# Side-chain replacements in a flavin reductase minibinder

The target is flavin reductase (NADH)/cob(II)yrinic acid a,c-diamide reductase from Pseudomonadota.

Target sequence: MIQPATDQLTDDFRSAMRQLAATVNIITAGEGDQRRGLTATAVCSMSLTPPSMLVCVNRFGEAHKAITSAGSFCVNILADRQREVAMRFAGQIGHMGEDKFAPYRWTSLATGAPALDDAMANLDCEIATVSETDSHSIFIGNVKAIRFGPETSPLLHYNRNFFTLANQNAL

Starting binder: DRELVKKFMDDLIEKNGYLLKKGNFERFYFEFKDEAVELLEEQGLKEKDKKFKELFRLFMEQYQEYMEENYPDYDYFEMAAKFGM

A model of the two together, with the target as the first chain:
């Protein structure tokens, strides 16, 4: 009998996820003092018809309530120079709540969700569908507005490190 | 203030450290955060207060130091970003 330990599978899963290179995003929702956000890589396109995004959010985090209450969220695709934004919205240095937003400039597009100035793109979404598990919600949002920022390279995360694209030649 | 934060961390490890041994870093983080906030609120502090922010950052520094020393393969940013925290 093979004896796979749950601890070993969990460790292997974390190690495997390190190989999944991803763009770094900020997911934001709510208005004024109620605005909240999180750093996220669990983000993807859903459909072109209608234009829609999928985000996966832990139910115990502060952003989950804001997304649910607002019925909307903005996906802010980060530029390479926005690493400090990513760290702040991950909560690593102890910032929480609306305090995360203070150093940066934000615009509202269509839904009222905060859109980060100078992000590569802001995709402002109205929630269409929510699917839930014990630990997470999957929010599918229809895109209501898009804004593009300055042309720059993306902020990437791979194998515990931040990267950008130093050479923009296609393979 | 460092003594308070260190005692809090020691107490929480005794209470919830089993979560870390099982690799349930998400649950431990939220339990830690919630209890730190509750402790500060019991002292009459609010999240907007400068003192609250200073003490909470000390809690997060102690948390990070403990995790770096005892769980060096743990990565806080990785957990937050990949798992929607």
């Amino acid at each position: 009998m093979i004896q796979p330990a749950t601890d070993q599978l969990t460790d292997d899963f974390r190690s495997a996820m390190r190989q999944l290179a991803a763009t770094v995003n900020i997911i934001t929702a709510g208005e004024g003092d109620q605005r909240r956000g999180l750093t996220a890589t669990a983000v993807c396109s859903m459909s072109l018809t209608p234009p829609s995004m999928l985000v996966c959010v832990n139910r115990f985090g502060e952003a989950h309530k804001a997304i649910t209450s607002a019925g909307s969220f903005c996906v802010n695709i980060l530029a390479d120079r926005q690493r400090e934004v990513a760290m702040r919205f991950a909560g690593q240095i102890g910032h929480m709540g609306e305090d995360k937003f203070a150093p940066y400039r934000w615009t509202s597009l269509a839904t009222g969700a905060p859109a980060l100035d100078d992000a590569m793109a802001n995709l402002d979404c109205e929630i269409a569908t929510v699917s839930e598990t014990d630990s997470h919600s999957i929010f599918i949002g229809n895109v209501k507005a898009i804004r593009f920022g300055p042309e720059t390279s993306p902020l990437l995360h791979y194998n515990r490190n931040f990267f950008t694209l130093a050479n923009q030649n296609a393979l | 203030d460092r003594e308070l934060v260190k005692k809090f961390m020691d107490d929480l490890i005794e209470k919830n450290g089993y979560l870390l041994k099982k690799g349930n870093f998400e649950r431990f983080y939220f339990e830690f955060k919630d209890e730190a906030v509750e402790l500060l609120e019991e002292q009459g502090l609010k999240e907007k207060d400068k003192k609250f922010k200073e003490l909470f950052r000390l809690f997060m520094e102690q948390y990070q130091e403990y995790m770096e020393e005892n769980y060096p393969d743990y990565d806080y940013f990785e957990m937050a970003a990949k798992f929607g925290m």

Every structure and outcome here is a computed prediction, with nothing measured in a laboratory.

## Step 1

The binder's loop residue Asp73 forms salt bridges with target Arg14, Arg18 and Arg160, while Arg27 and Met79 only graze the target. What follows from Arg27→Gly, Asp73→Val and Met79→Gln?

Result: A large predicted loss, with no reliable pose. Removing the charge that pairs with three arginines is a plausible cause. The starting binder remains the template, the design on which replacements are made.

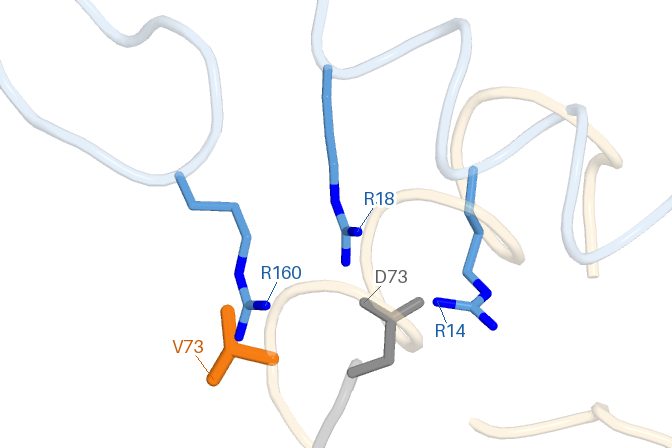
Asp73→Val overlaid on the earlier pose by target Arg14, Arg18 and Arg160, with the old side chain gray, the new orange and target residues blue. Each close-up shows one of several predicted models, with close polar atoms joined by dashes; only those that persist from model to model count as bonds in the text.

## Step 2

In helix 3, Phe56 rests on target Gly94 and Met96. In helix 4, Tyr76 hydrogen-bonds to the target's Ala90 backbone and touches Gly91 and Gln92. How do Phe56→Tyr and Tyr76→Asn fare?

Result: They are predicted to strengthen binding, and both enter the template. Tyr56 keeps the ring's contacts, while Asn76 retains only target Gln92. New hydrogen bonds, from binder Glu26 to target Asn58 and binder Tyr29 to target Gly91, may contribute.

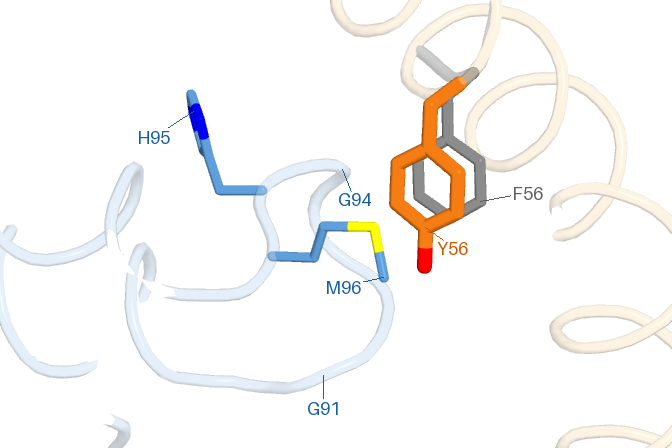
Phe56→Tyr beside target Gly94 and Met96.

## Step 3

Ala80 in helix 4 sits against target Ala90, and the Ala81 backbone hydrogen-bonds to target Thr41. What do Ala80→Glu and Ala81→Arg do?

Result: The predicted loss is large, and the pose shifts. Glu80 finds no steady partner, and Arg81 meets target Ala40 without the Thr41 bonds. Long, charged side chains probably cannot fit this close approach.

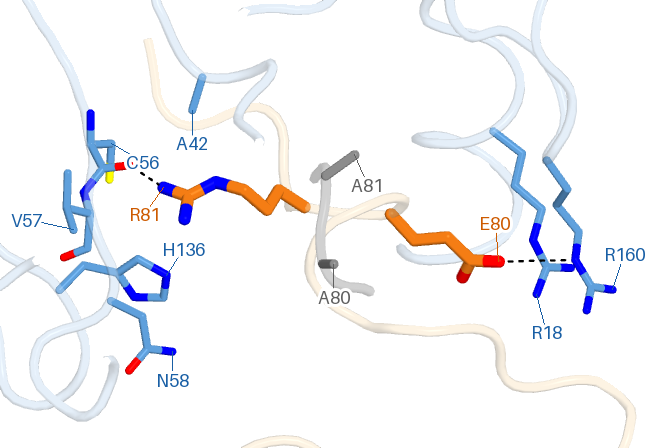
Ala80→Glu and Ala81→Arg, with the old binder overlaid, near target Arg18, Ala42 and Asn58.

## Step 4

Loop residue Lys22 has no steady partner, Asn76 touches target Gln92, and Phe83 in helix 4 packs against target Phe13. What about Lys22→Pro, Asn76→Phe and Phe83→His?

Result: Predicted binding is essentially unchanged, so the template stays. Pro22 reaches target Arg14 and Phe76 adds Gly91, perhaps offsetting the Phe13 contact that His83 gives up.

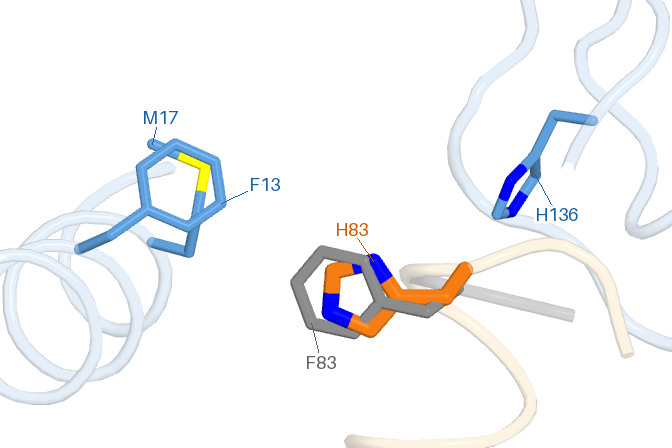
Phe83→His near target Phe13, Met17 and His136.

## Step 5

Phe77 in helix 4 nestles among target Thr39, Ala86, Met87, Ala90, His157 and Phe162; Phe25 and Met85 are peripheral. How do Phe25→Leu, Phe77→Ile and Met85→Lys compare?

Result: They are predicted to weaken binding sharply. Leu25 and Lys85 contribute little contact, and Ile77 retains only target Met87 and Phe162, suggesting that it underfills the pocket.

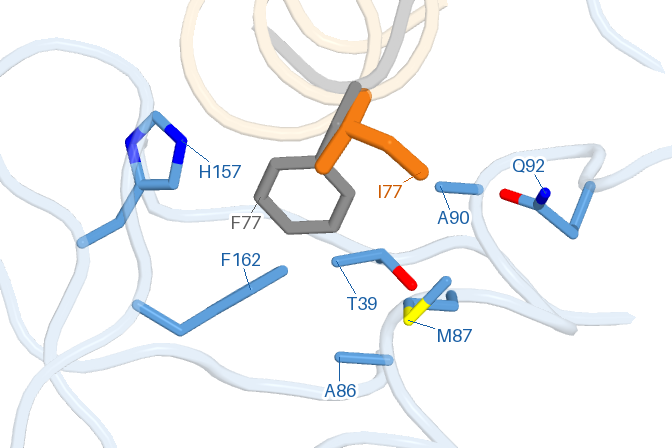
Phe77→Ile among target Thr39, Met87, His157 and Phe162.

## Step 6

Met60 in helix 3 touches target Gly94, loop residue Asp75 pairs with target Arg160, and Phe77 occupies its pocket. What comes of Met60→Phe, Asp75→Glu and Phe77→Leu?

Result: A predicted loss. Phe60 covers more of the target's Gly91–Gly94 loop and Glu75 keeps the salt bridge, but Leu77 touches only target Gln92 and Phe162. Again, the missing ring at 77 seems responsible.

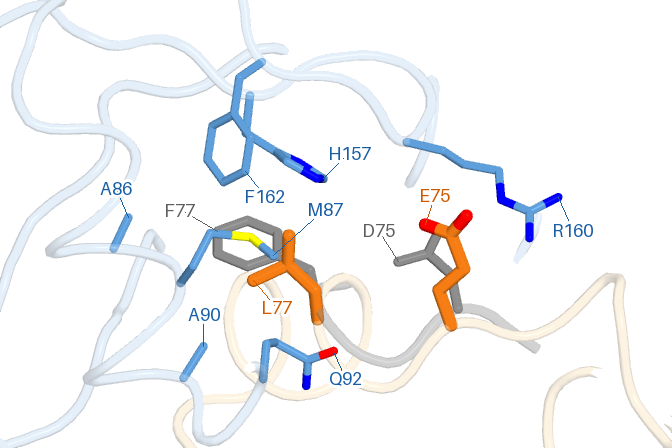
Phe77→Leu and Asp75→Glu near target Gln92, Arg160 and Phe162.

## Step 7

Phe30 in helix 2 lies on target Asn58, Phe60 and Gly61. Asn76 touches target Gln92, and Gly84 skims Leu38 and Asn58. What happens with Phe30→Val, Asn76→Leu and Gly84→Gln?

Result: Binding is predicted to weaken. Leu76 keeps target Gln92 and Gln84 gains backbone hydrogen bonds to Asn58 and His136, but Val30 appears too short to reach its patch.

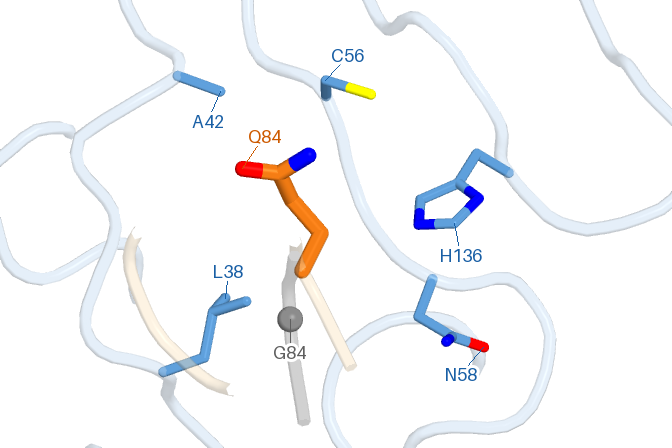
Gly84→Gln near target Asn58 and His136.

## Step 8

With Phe30 on that same patch and terminal Met85 just brushing target Gly91 and Gln92, what do Phe30→Trp and Met85→Arg bring?

Result: They bring a predicted loss. Trp30 keeps target Phe60 and Gly61 but loses Asn58, and Arg85 stays marginal. The larger ring may fit less well, though its effect is not isolated.

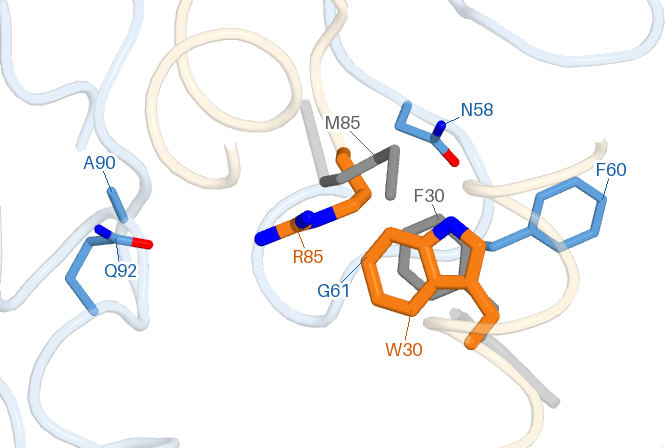
Phe30→Trp and Met85→Arg near target Asn58, Phe60 and Gly61.

## Step 9

Loop residues Lys22 and Gly23 lack steady partners, and Asn76 touches target Gln92. How does the binder respond to Lys22→Pro, Gly23→Ser and Asn76→Phe?

Result: A predicted gain carries all three into the template. Pro22 packs against target Asp7, Thr10 and Asp11, Ser23 hydrogen-bonds to Asp7, and Phe76 covers Gly91 and Gln92. Step 4 shared Pro22 and Phe76, so serine may help seat the loop, although that variant also carried His83.

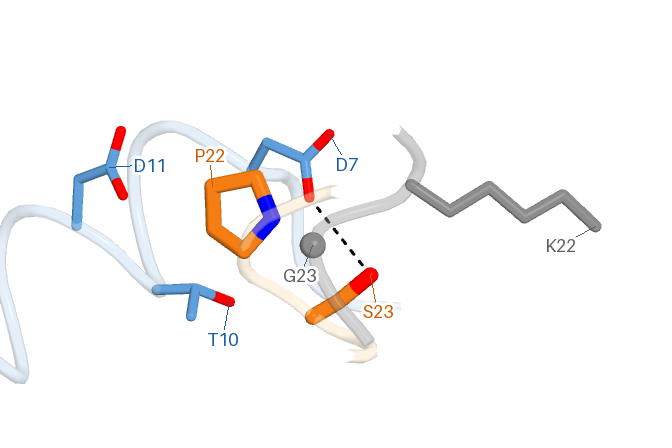
Lys22→Pro and Gly23→Ser, with the old binder overlaid, beside target Asp7, Thr10 and Asp11.

## Step 10

Lys33 in helix 2 forms a salt bridge with target Glu62, and Phe83 touches target Phe13. What is the effect of Lys33→Arg and Phe83→His?

Result: The prediction holds level, and neither is kept. Arg33 bonds to the target's Phe60 backbone instead, His83 loses Phe13, and Ser23 releases target Asp7. Binder Arg57 gains a salt bridge with target Asp99, possibly compensating.

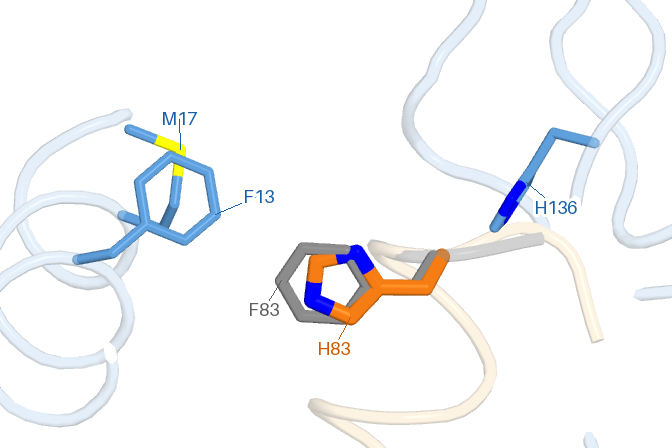
Phe83→His beside target Phe13, Met17 and His136.

## Step 11

Val37 in helix 2 and loop residue Glu47 both touch target Met96, while Ala80 meets target Ala90. Where do Val37→Phe, Glu47→Asp and Ala80→Tyr lead?

Result: To a large predicted loss and a shifted pose. Phe37 and Asp47 leave target Met96, while Tyr80 contacts Leu38, Ala90 and Gly91. As in step 3, bulk at 80 may displace the binder.

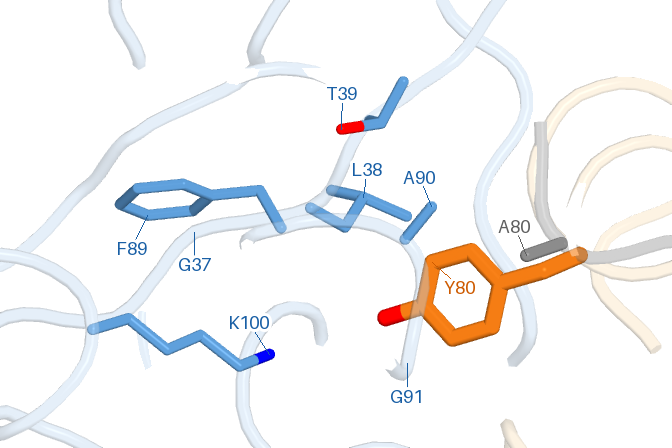
Ala80→Tyr among target Leu38, Ala90 and Gly91.

## Step 12

Lys82 in helix 4 packs against target Met17 and hydrogen-bonds to its backbone; Met85 makes only glancing contact. What do Lys82→Arg and Met85→Trp offer?

Result: Little predicted change, and the template stands. Arg82 adds a bond to the target's Leu20 backbone, while Trp85 remains peripheral. Arginine seems able to do lysine's job here.

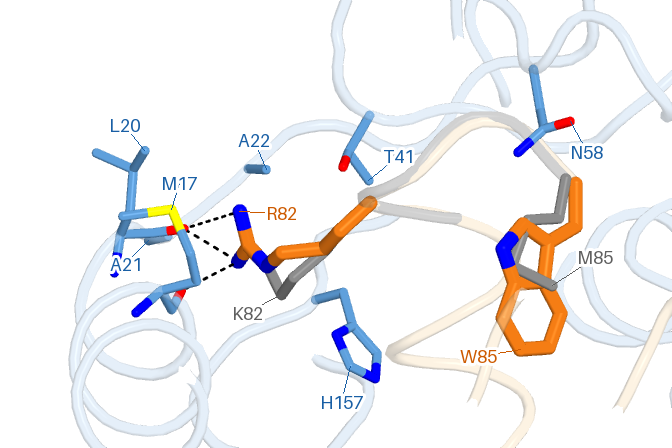
Lys82→Arg and Met85→Trp near target Met17, Leu20 and Asn58.

## Step 13

Val37 touches target Met96, and Lys53 in helix 3 forms a salt bridge with target Asp99. How do Val37→Leu and Lys53→Pro perform?

Result: Binding is predicted to weaken greatly. Neither new residue holds a steady contact, and binder Phe52 also leaves target Met96. Proline removes the charge and may distort the helix.

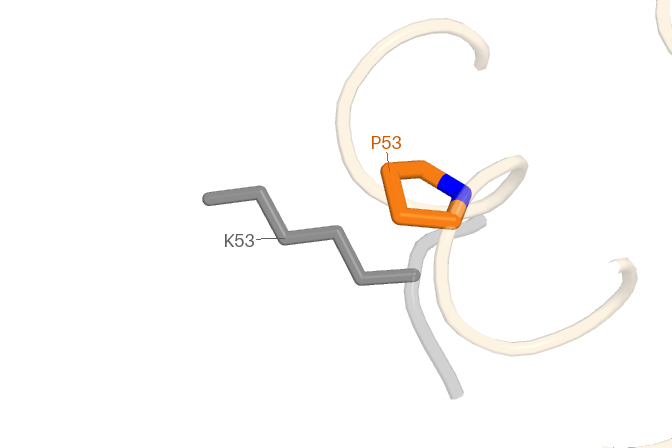
Lys53→Pro, with the old binder overlaid.

## Step 14

Loop residue Lys21 touches target Asp7, Phe32 in helix 2 has no steady partner, and Gln64 in helix 3 hydrogen-bonds to the target's Gln92 backbone. What about Lys21→Thr, Phe32→Val and Gln64→Ile?

Result: The predicted loss is large. Thr21 leaves target Asp7, neighboring Pro22 and Ser23 shed contacts, and Ile64 touches target Gln92 without hydrogen bonding. Val32, still without a target partner, might also loosen the binder's own packing.

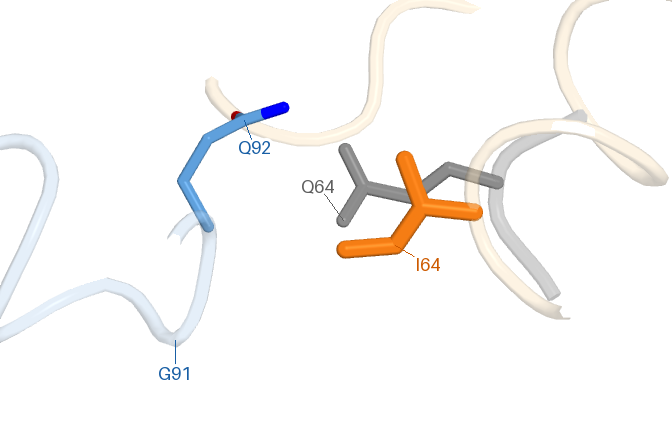
Gln64→Ile beside target Gly91 and Gln92.

## Step 15

Gln64 bonds to target Gln92, and Glu78 in helix 4 forms salt bridges with target Arg14 and Arg18. What follows from Gln64→Phe and Glu78→Arg?

Result: The pair is predicted to weaken binding. Phe64 trades the hydrogen bond for packing. Arg78 bonds to the target's Arg14 backbone but brings positive charge beside both arginines, probably causing repulsion.

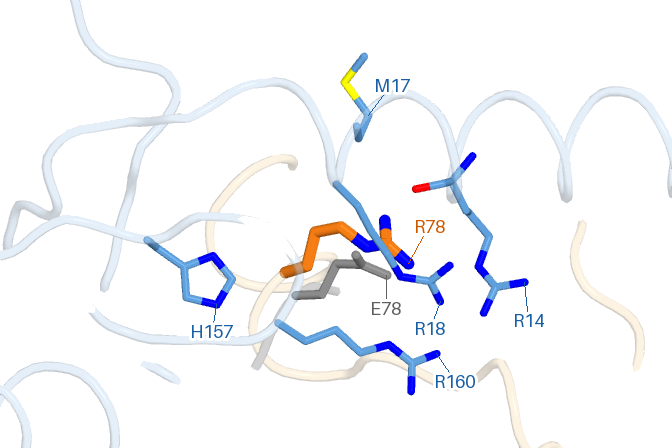
Glu78→Arg near target Arg14, Met17 and Arg18.

## Step 16

Lys33 pairs with target Glu62, and Lys82 holds target Met17. What do Lys33→Arg and Lys82→Arg do together?

Result: Predicted binding stays about the same, and neither is adopted. Arg33 again swaps its salt bridge for the target's Phe60 backbone, while Arg82 adds bonds to Leu20 and His157. The contacts do not explain why these extra bonds bring no gain.

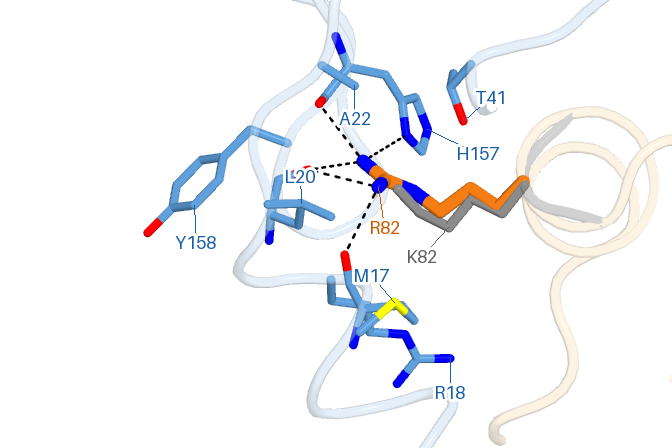
Lys82→Arg near target Met17, Leu20 and His157.

## What the predictions favor

The best design comes from step 9, a predicted gain over the start with a confidently modelled interface. It carries Lys22→Pro, Gly23→Ser, Phe56→Tyr and Tyr76→Phe.

Final binder: DRELVKKFMDDLIEKNGYLLKPSNFERFYFEFKDEAVELLEEQGLKEKDKKFKELYRLFMEQYQEYMEENYPDYDFFEMAAKFGM

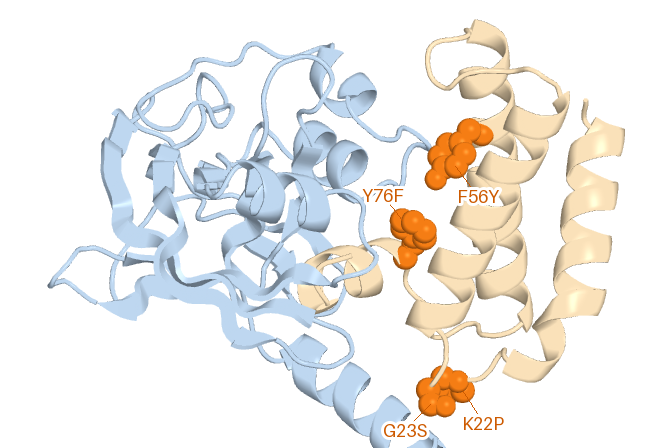
The final complex, with the target pale blue, the binder pale orange and side chains that differ from the start as orange spheres.

Because replacements came in groups, individual preferences are inferences. The predictions favor acidic binder residues at 73, 75 and 78, facing the target's Arg14, Arg18 and Arg160. They favor phenylalanine at 77, in the pocket by target His157 and Phe162, and at 30, against Asn58, Phe60 and Gly61. Small alanines at 80 and 81 appear to let helix 4 approach target Ala90 and Thr41.

Along the target's Gly91–Asp99 stretch, the favored binder offers Val37 and an aromatic ring at 56 for packing, Gln64 for hydrogen bonding and Lys53 for charge pairing. Its Lys21, Pro22 and Ser23 engage the target helix around Asp7. Binder positions 33 and 82 tolerate lysine or arginine, and 83 tolerates histidine.

The changes to avoid, on these predictions, are bulk at 37, 80 or 81, aliphatic side chains at 30 or 77, tryptophan at 30, proline at 53, hydrophobic residues at 64, and loss of negative charge opposite the target's arginines.